The target was the phosphocarrier protein HPr.

Target sequence: MERCTVKILNKLGLHARPAMSFAEKASEYTAKISVRRVDSEDVVDGKSIMQMLMLAGTMGTKLELTAEGDDAAEALEALKSLVNDKFDEDE

Starting nanobody, numbered sequentially along the chain: EVQLVESGGGVVQPGGSLRLSCAASGFTFSRYFMFWVRQAPGKGPEWVSSITHDGSYTLYADSVKGRFTISRDNSKNTLYLQMNSLRPEDTALYYCARGFDHETGDLSGFFDYSSQGTLVTVSS

Structure prediction before any mutation:
């Protein structure tokens, strides 16, 4: 089981396009990907666009990513990079 | 015009209960995820709870889980927050926020909290 914390950096936050990008990237890996806000024990499926949107992730929101499976470390590195790169948004 | 109008706030003693309502108009309420947010005096906004467009899935902040229940009635265009076992630290202005349009993926007005809110004061 691999685990990391990331912070939403893009101005518009986790709206439909970033949520889709996250879920599509997560779906490239076989590991089970779980996401939660650090202020909530409730966990969502990182491969589900709908569940990711439930997090209400605005700029500055901190998320914990958890991955379980053979490619868990690679999955988390890819997802961490996506979040840190502001989901490829200019701001 | 999108409008969200909160009601049901008031002054209660610790351990008491309140039920907040959020009346929605100007948009197709049943298509949108909805949130409750609160802002305590001197603090920034704090996410409280989320609910899907059809009410099938909910999330809660740890500070309220087990005490608060989010719900919605799409036939009445109304979002609710049942608050039980209230504590002084729950004192805040509470407002609802519109989220994601489930059918189109459109986030126009995402996290729109231009409503007035309803004040909850928990004090002896």
């Amino acid at each position: 089981m691999e685990r990391c914390t990331v912070k939403i950096l893009n101005k518009l936050g986790l709206h439909a396009r970033p949520a889709m990008s996250f879920a599509e990237k997560a779906s490239e890996y076989t590991a089970k990907i779980s996401v939660r806000r650090v202020d909530s024990e409730d966990v969502v499926d990182g491969k589900s666009i709908m569940q990711m949107l439930m997090l209400a992730g605005t700029m500055g929101t901190k998320l914990e990513l958890t991955a379980e499976g053979d490619d868990a470390a690679e999955a988390l590195e890819a997802l961490k990079s996506l979040v840190n790169d502001k989901f490829d948004e200019d701001e | 015009e999108v409008q969200l109008v909160e009601s049901g706030g008031g002054v209660v003693q610790p351990g008491g209960s309140l039920r907040l309502s959020c009346a929605a108009s100007g948009f197709t309420f049943s298509r949108y995820f909805m949130f409750w947010v609160r802002q305590a005096p001197g603090k920034g906004p704090e996410w409280v709870s989320s609910i899907t467009h059809d009410g099938s899935y909910t999330l809660y902040a740890d500070s309220v889980k087990g005490r608060f229940t989010i719900s919605r009635d799409n036939s009445k265009n109304t979002l609710y927050l049942q608050m039980n076992s209230l504590r002084p630290e729950d004192t805040a202005l509470y407002y609802c926020a519109r989220g994601f349009d489930h059918e189109t993926g459109d986030l126009s007005g995402f996290f729109d909290y231009s409503s007035q809110g309803t004040l909850v004061t928990v004090s002896s």

Every structure and effect on binding described here was computed, not measured.

## Design 1: F110I

With F110I in the binder's CDR3 loop, binding was expected to increase greatly over the starting design. Phe110 had made no stable contact, whereas Ile110 packed against target Gly13, Leu14, His15, Ala56, Gly57 and Thr58. Binder Trp47 also gained contact with target Ala56. A compact, branched side chain probably fitted between these target loops better than a ring. This design became the baseline, the parent for further mutations.

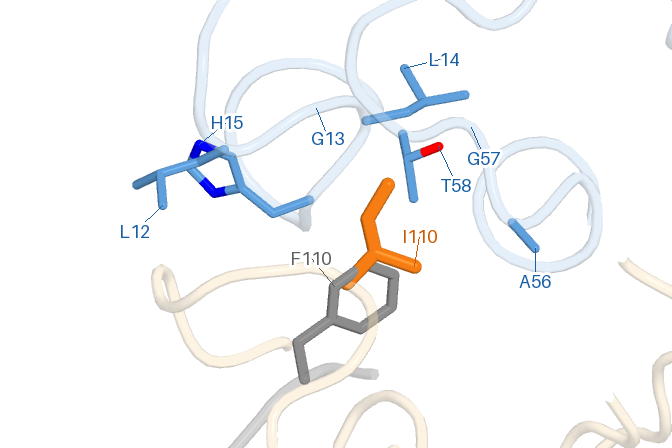
F110I with the target's Leu12–His15 and Ala56–Thr58 segments (old side chain gray, new orange, target blue). Dashes in these pictures mark polar contacts in a single prediction; the discussion ignores those that don't recur across predictions.

## Design 2: L59D and D106W

The L59D, D106W variant was predicted to fall far short of the baseline. It could not be placed reliably on the target. Leu59, just after CDR2, had packed against target Asp42, Val44, Met54 and Leu55, while Asp106 in CDR3 had only grazed target Ala16. A carboxylate may suit the acidic and nonpolar surroundings of Leu59 poorly, but neither mutation was tested alone.

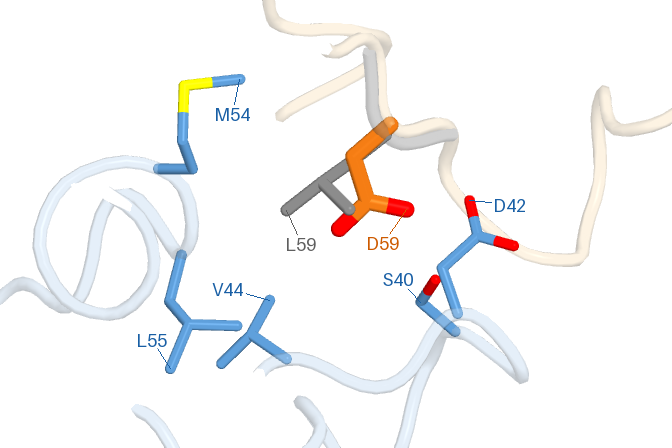
L59D overlaid on the earlier pose, with target Asp42, Val44, Met54 and Leu55.

## Design 3: L59I and I110Q

If L59I and I110Q were made, binding would probably be severely compromised. Ile59 kept most of leucine's contacts but lost target Val44, and Gln110 made no stable contact. Lost nonpolar packing at position 110 seemed the likelier cause, though the mutations were not separated.

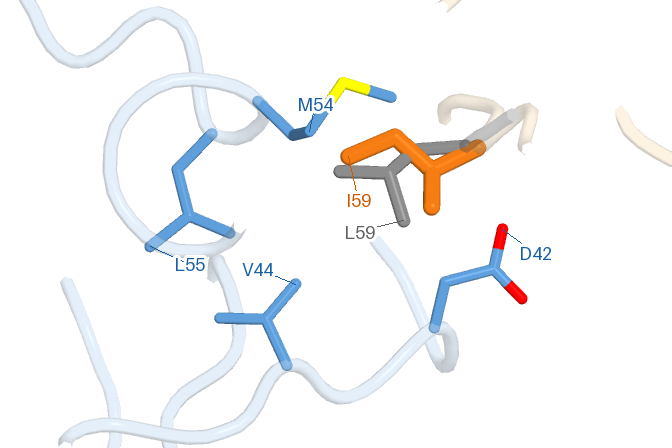
L59I with target Asp42, Val44, Met54 and Leu55.

## Design 4: F35Q

The F35Q mutation sharply reduced predicted affinity. Phe35, just after CDR1, had rested against target Ala56, and glutamine left no dependable model of the complex. A flexible amide was probably a poor substitute for a ring beside alanine's methyl group.

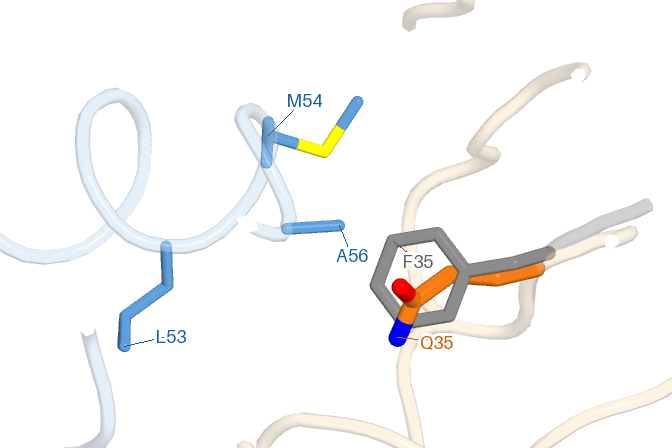
F35Q with target Leu53, Met54 and Ala56.

## Design 5: I51F and S108H

Swapping in I51F and S108H gave a much weaker predicted binder. Ile51 in CDR2 had only brushed target Met54, and Ser108 in CDR3 had no consistent partner. These sparse contacts did not explain why the variant lacked a reliable pose.

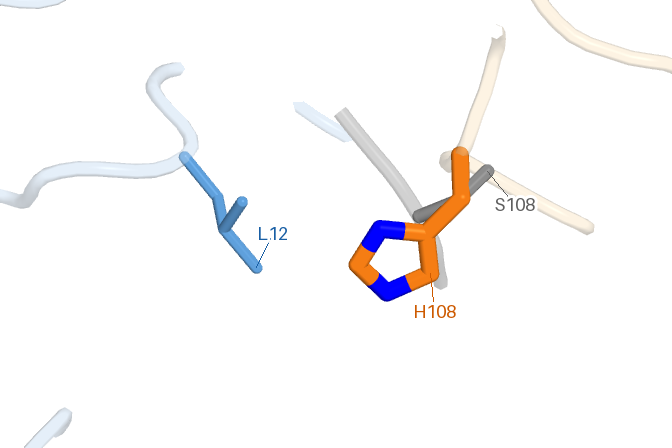
S108H overlaid on the earlier pose, with target Leu12.

## Design 6: H53N and Y57F

With H53N and Y57F in CDR2, binding was expected to increase over the baseline. Neither His53 nor Asn53 engaged the target consistently. Tyr57 had hydrogen-bonded to the backbone of target Val43 and packed against Met54, while Phe57, lacking the hydroxyl, only grazed that methionine. The contacts did not explain the gain, and both mutations entered the baseline together.

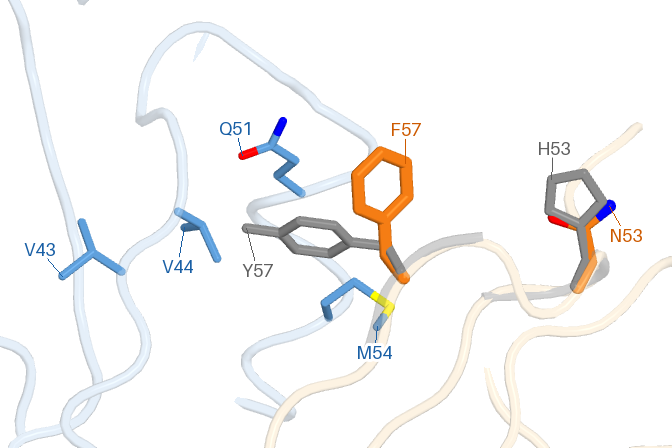
Y57F and H53N with target Val43, Val44, Gln51 and Met54.

## Design 7: F33L and L59I

The F33L, L59I variant was predicted to outperform the baseline. In CDR1, Leu33 kept phenylalanine's contacts with target Met50 and Leu53 but lost Met54. Ile59 matched leucine's partners, this time including target Val44. The reshaped nonpolar side chains may have fitted the target helix better, although neither could be credited alone. Both were carried forward.

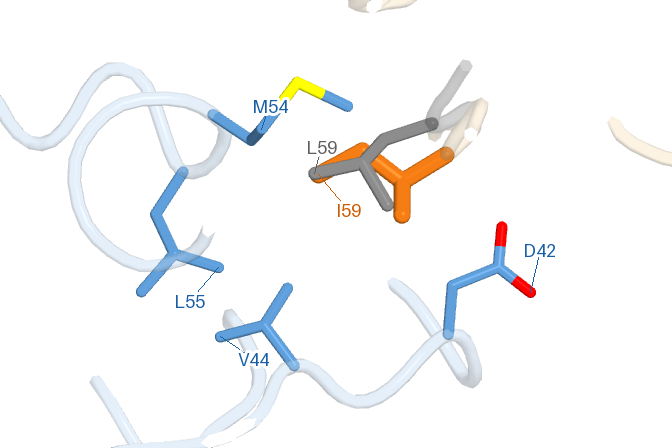
L59I beside target Asp42, Val44, Met54 and Leu55.

## Design 8: S108W

If S108W were made, binding would probably be little changed. Ser108 had brushed target Leu12 in this baseline, tryptophan found no stable partner, and binder Ile110 lost contact with target Gly57. The extra bulk apparently added no useful packing and was not kept.

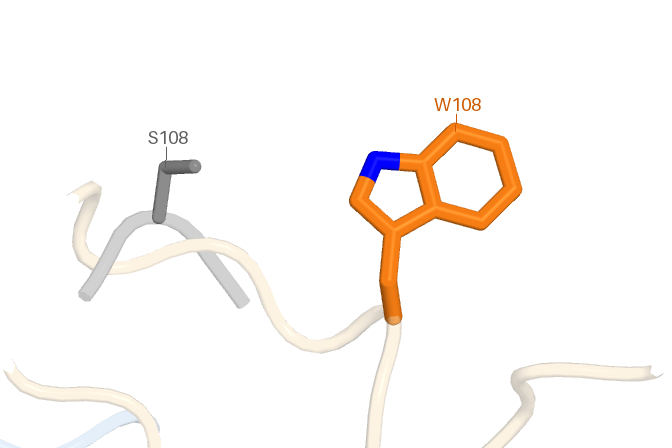
S108W with the old binder overlaid on the new pose and no target residue near enough to draw.

## Design 9: F57I and I110N

Together, F57I and I110N severely compromised predicted affinity. In the baseline, Phe57 now packed against target Val44, Gln51 and Met54, and Ile110 still bridged the target loops around His15 and Ala56. The variant had no convincing pose, which could reflect the missing ring, the new polar amide or both.

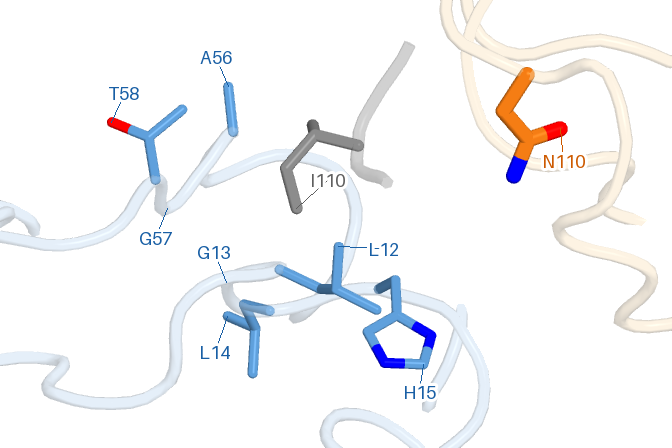
I110N overlaid on the earlier pose, with target Leu12–His15 and Ala56–Thr58.

## Design 10: F57E

Swapping in F57E left a far weaker predicted binder. No reliable complex emerged. Glutamate probably could not replace the ring's packing on target Val44, Gln51 and Met54, where burying a charge would be costly.

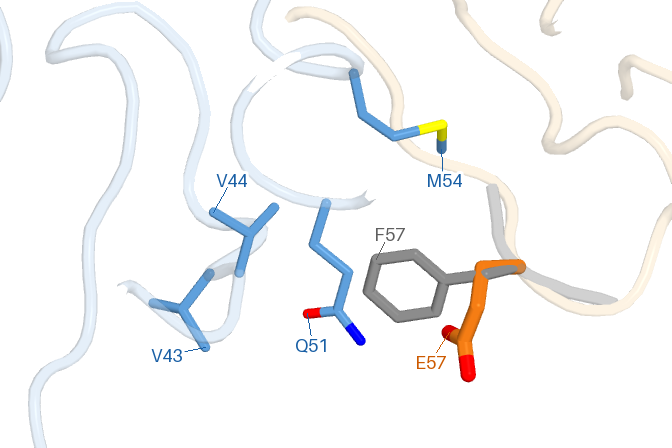
F57E overlaid on the earlier pose, with target Val43, Val44, Gln51 and Met54.

## Design 11: T58N and S108I

With T58N and S108I, binding was expected to stay level with the baseline. Binder Asn58 in CDR2, like the threonine before it, only skimmed target Asp42 and Met54. Ile108 lost serine's light touch on target Leu12. Both positions appeared peripheral, and neither mutation was kept.

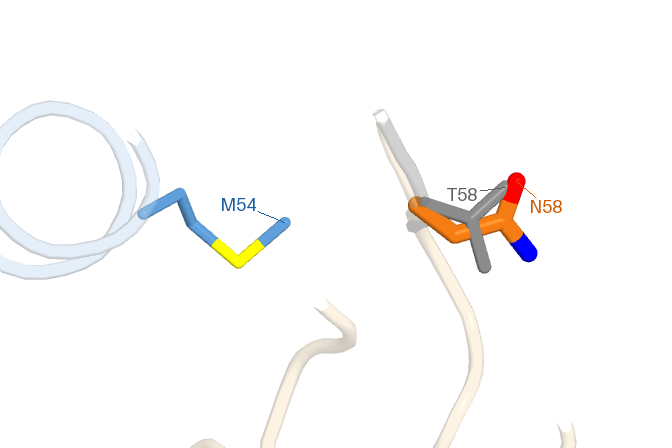
Binder mutation T58N with target Met54.

## Design 12: F35E

The F35E variant was predicted to underperform the baseline by a wide margin. Phe35 had packed against target Met54 and Ala56, and with glutamate the binder's placement became uncertain. Together with F35Q, this suggested a need for a nonpolar, perhaps aromatic, side chain.

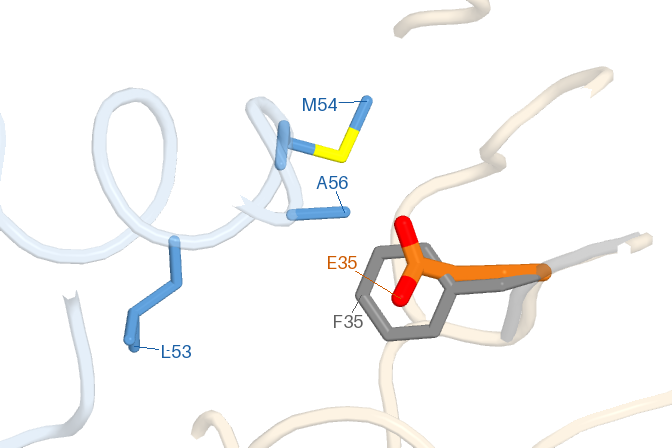
F35E overlaid on the earlier pose, with target Leu53, Met54 and Ala56.

## Design 13: L107T

If L107T were made in CDR3, binding would probably be about the same. Leu107 had grazed target His15, and Thr107 grazed target Leu12 instead. Trading marginal contacts apparently mattered little, and the baseline kept leucine.

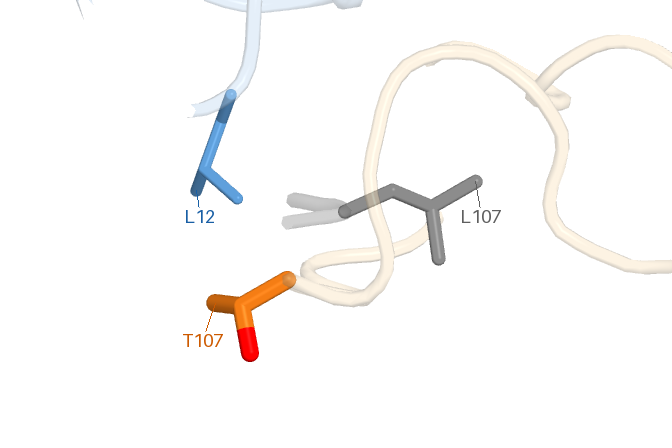
L107T with target Leu12, the old binder overlaid on the new pose.

## Design 14: I59L and I110Y

The I59L and I110Y mutations lowered predicted affinity. Leu59 retained isoleucine's partners, whereas Tyr110 kept target Ala56 and Thr58 but lost Leu14, His15 and Gly57. As with Phe110, a ring seemed to fit poorly between the loops, although the reversion at position 59 may have contributed.

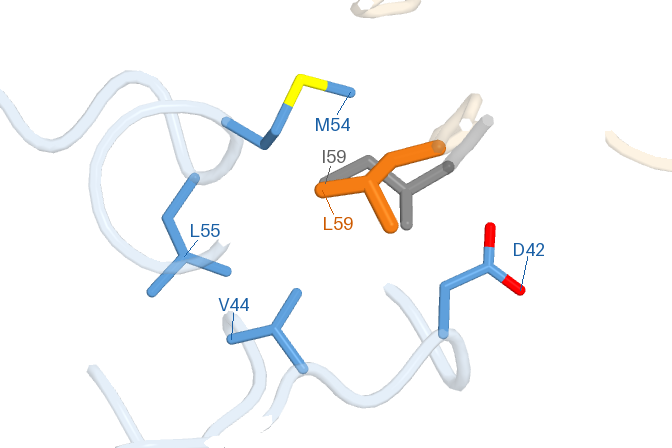
I59L with target Asp42, Val44, Met54 and Leu55.

## Design 15: T58S and I59T

With T58S and I59T swapped in, predicted binding ended up far weaker. The variant had no trustworthy pose. Binder Thr58 had made only glancing contacts, while Ile59 had covered target Asp42, Val44, Met54 and Leu55. A smaller, more polar residue at 59 was therefore the likelier cause, though it was not isolated.

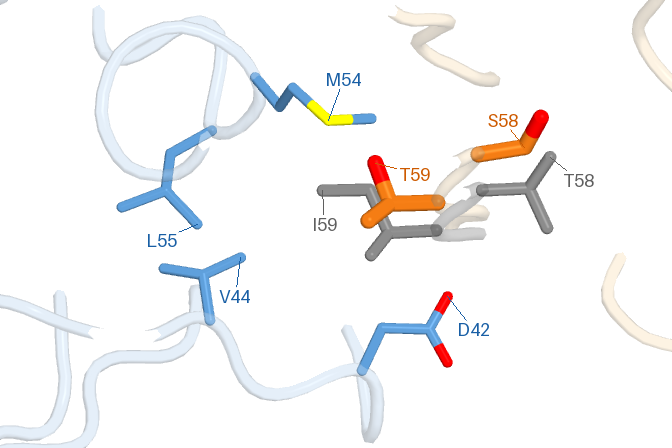
I59T and T58S with target Asp42, Val44, Met54 and Leu55.

## Design 16: L107N

With L107N, binding was expected to drop far below the baseline. Asn107 packed against target His15, which leucine had only grazed, but binder Phe57 lost target Val44. Because threonine had been tolerated, polarity alone was an unlikely cause. The binder may have shifted, but the contacts did not explain so large a loss.

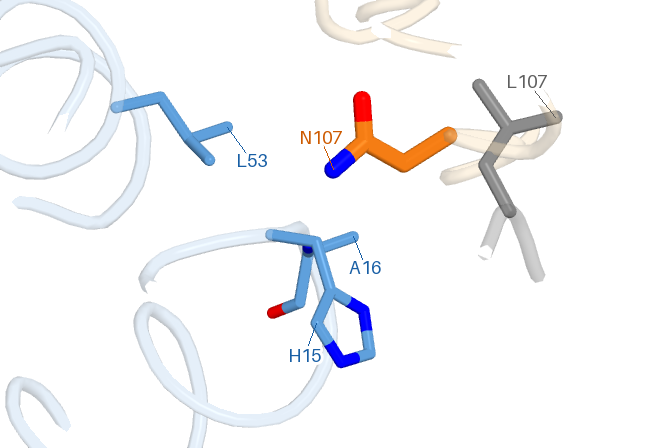
L107N with target His15, Ala16 and Leu53.

## Design 17: S50R and L107Y

The S50R, L107Y variant was predicted to perform far worse than the baseline. It could not be positioned with confidence. Ser50, at the edge of CDR2, had packed against target Met54 and hydrogen-bonded to its backbone. Arginine may have been too long for that space, although replacing Leu107, which lightly touched target His15, could also have mattered.

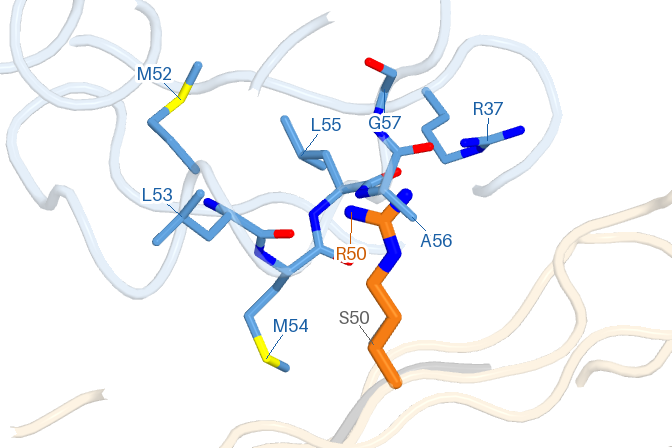
S50R overlaid on the earlier pose, with target Arg37 and Met52–Gly57.

## Design 18: L33Y and I110T

If L33Y and I110T were made, binding would probably be greatly weakened. Tyr33 preserved leucine's contacts with target Met50 and Leu53, but Thr110 lost isoleucine's hold on the target loops. This resembled Gln110 and pointed to position 110, without excluding an effect of Tyr33.

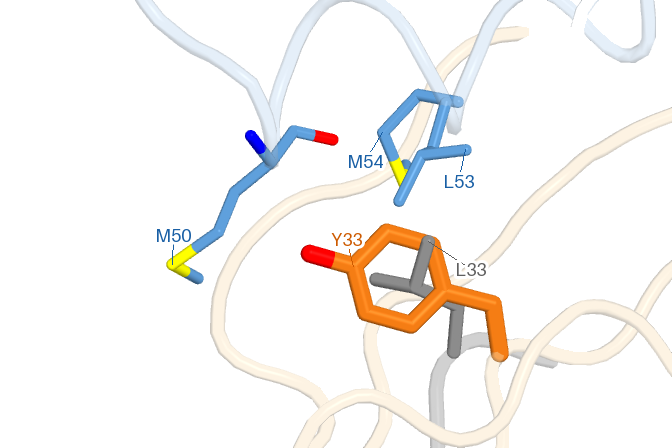
L33Y with target Met50, Leu53 and Met54.

## What the predictions favored

Design 7 ranked best overall, far above the start, and carried F33L, H53N, Y57F, L59I and F110I.

Final sequence: EVQLVESGGGVVQPGGSLRLSCAASGFTFSRYLMFWVRQAPGKGPEWVSSITNDGSFTIYADSVKGRFTISRDNSKNTLYLQMNSLRPEDTALYYCARGFDHETGDLSGIFDYSSQGTLVTVSS

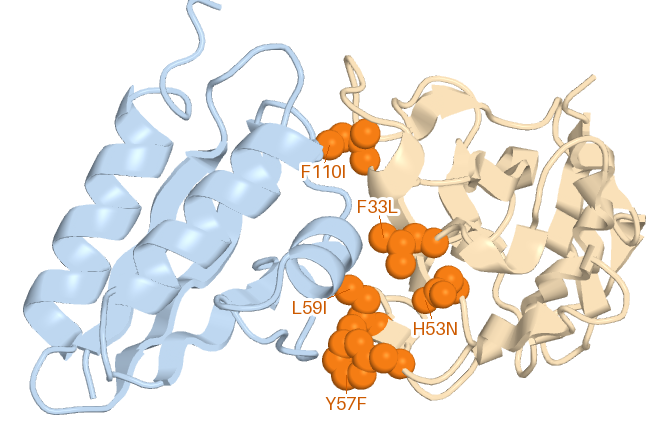
The final complex, with the target pale blue, the binder pale orange and side chains that differ from the start as orange spheres.

The predictions favored nonpolar side chains around the target's Met50–Ala56 stretch, supplied by binder Leu33, Phe35, Phe57 and Ile59. Ile110, the clearest single gain, extended this packing to the target loop bearing Leu14 and His15. Binder Trp47, Thr52, Phe100 and Phe111 added packing but were never varied.

Polar contacts completed the modelled interface. The binder's small Ser50 hydrogen-bonded to the backbone of target Met54. Binder Tyr60 and Asp62 hydrogen-bonded to the target's Asp39–Asp42 loop, and binder Lys65 formed salt bridges with target Glu41 and Asp42, although these loop contacts went untested.

The predictions argued against polar or charged residues at binder position 35, glutamate at 57 and asparagine at 107, and extra bulk at 108 offered nothing. Largely on the evidence of paired mutations, they also disfavored a long side chain at 50, polar residues at 59, and polar or aromatic residues at 110. They favored phenylalanine at 35 and 57, and branched aliphatic side chains at 33, 59 and especially 110.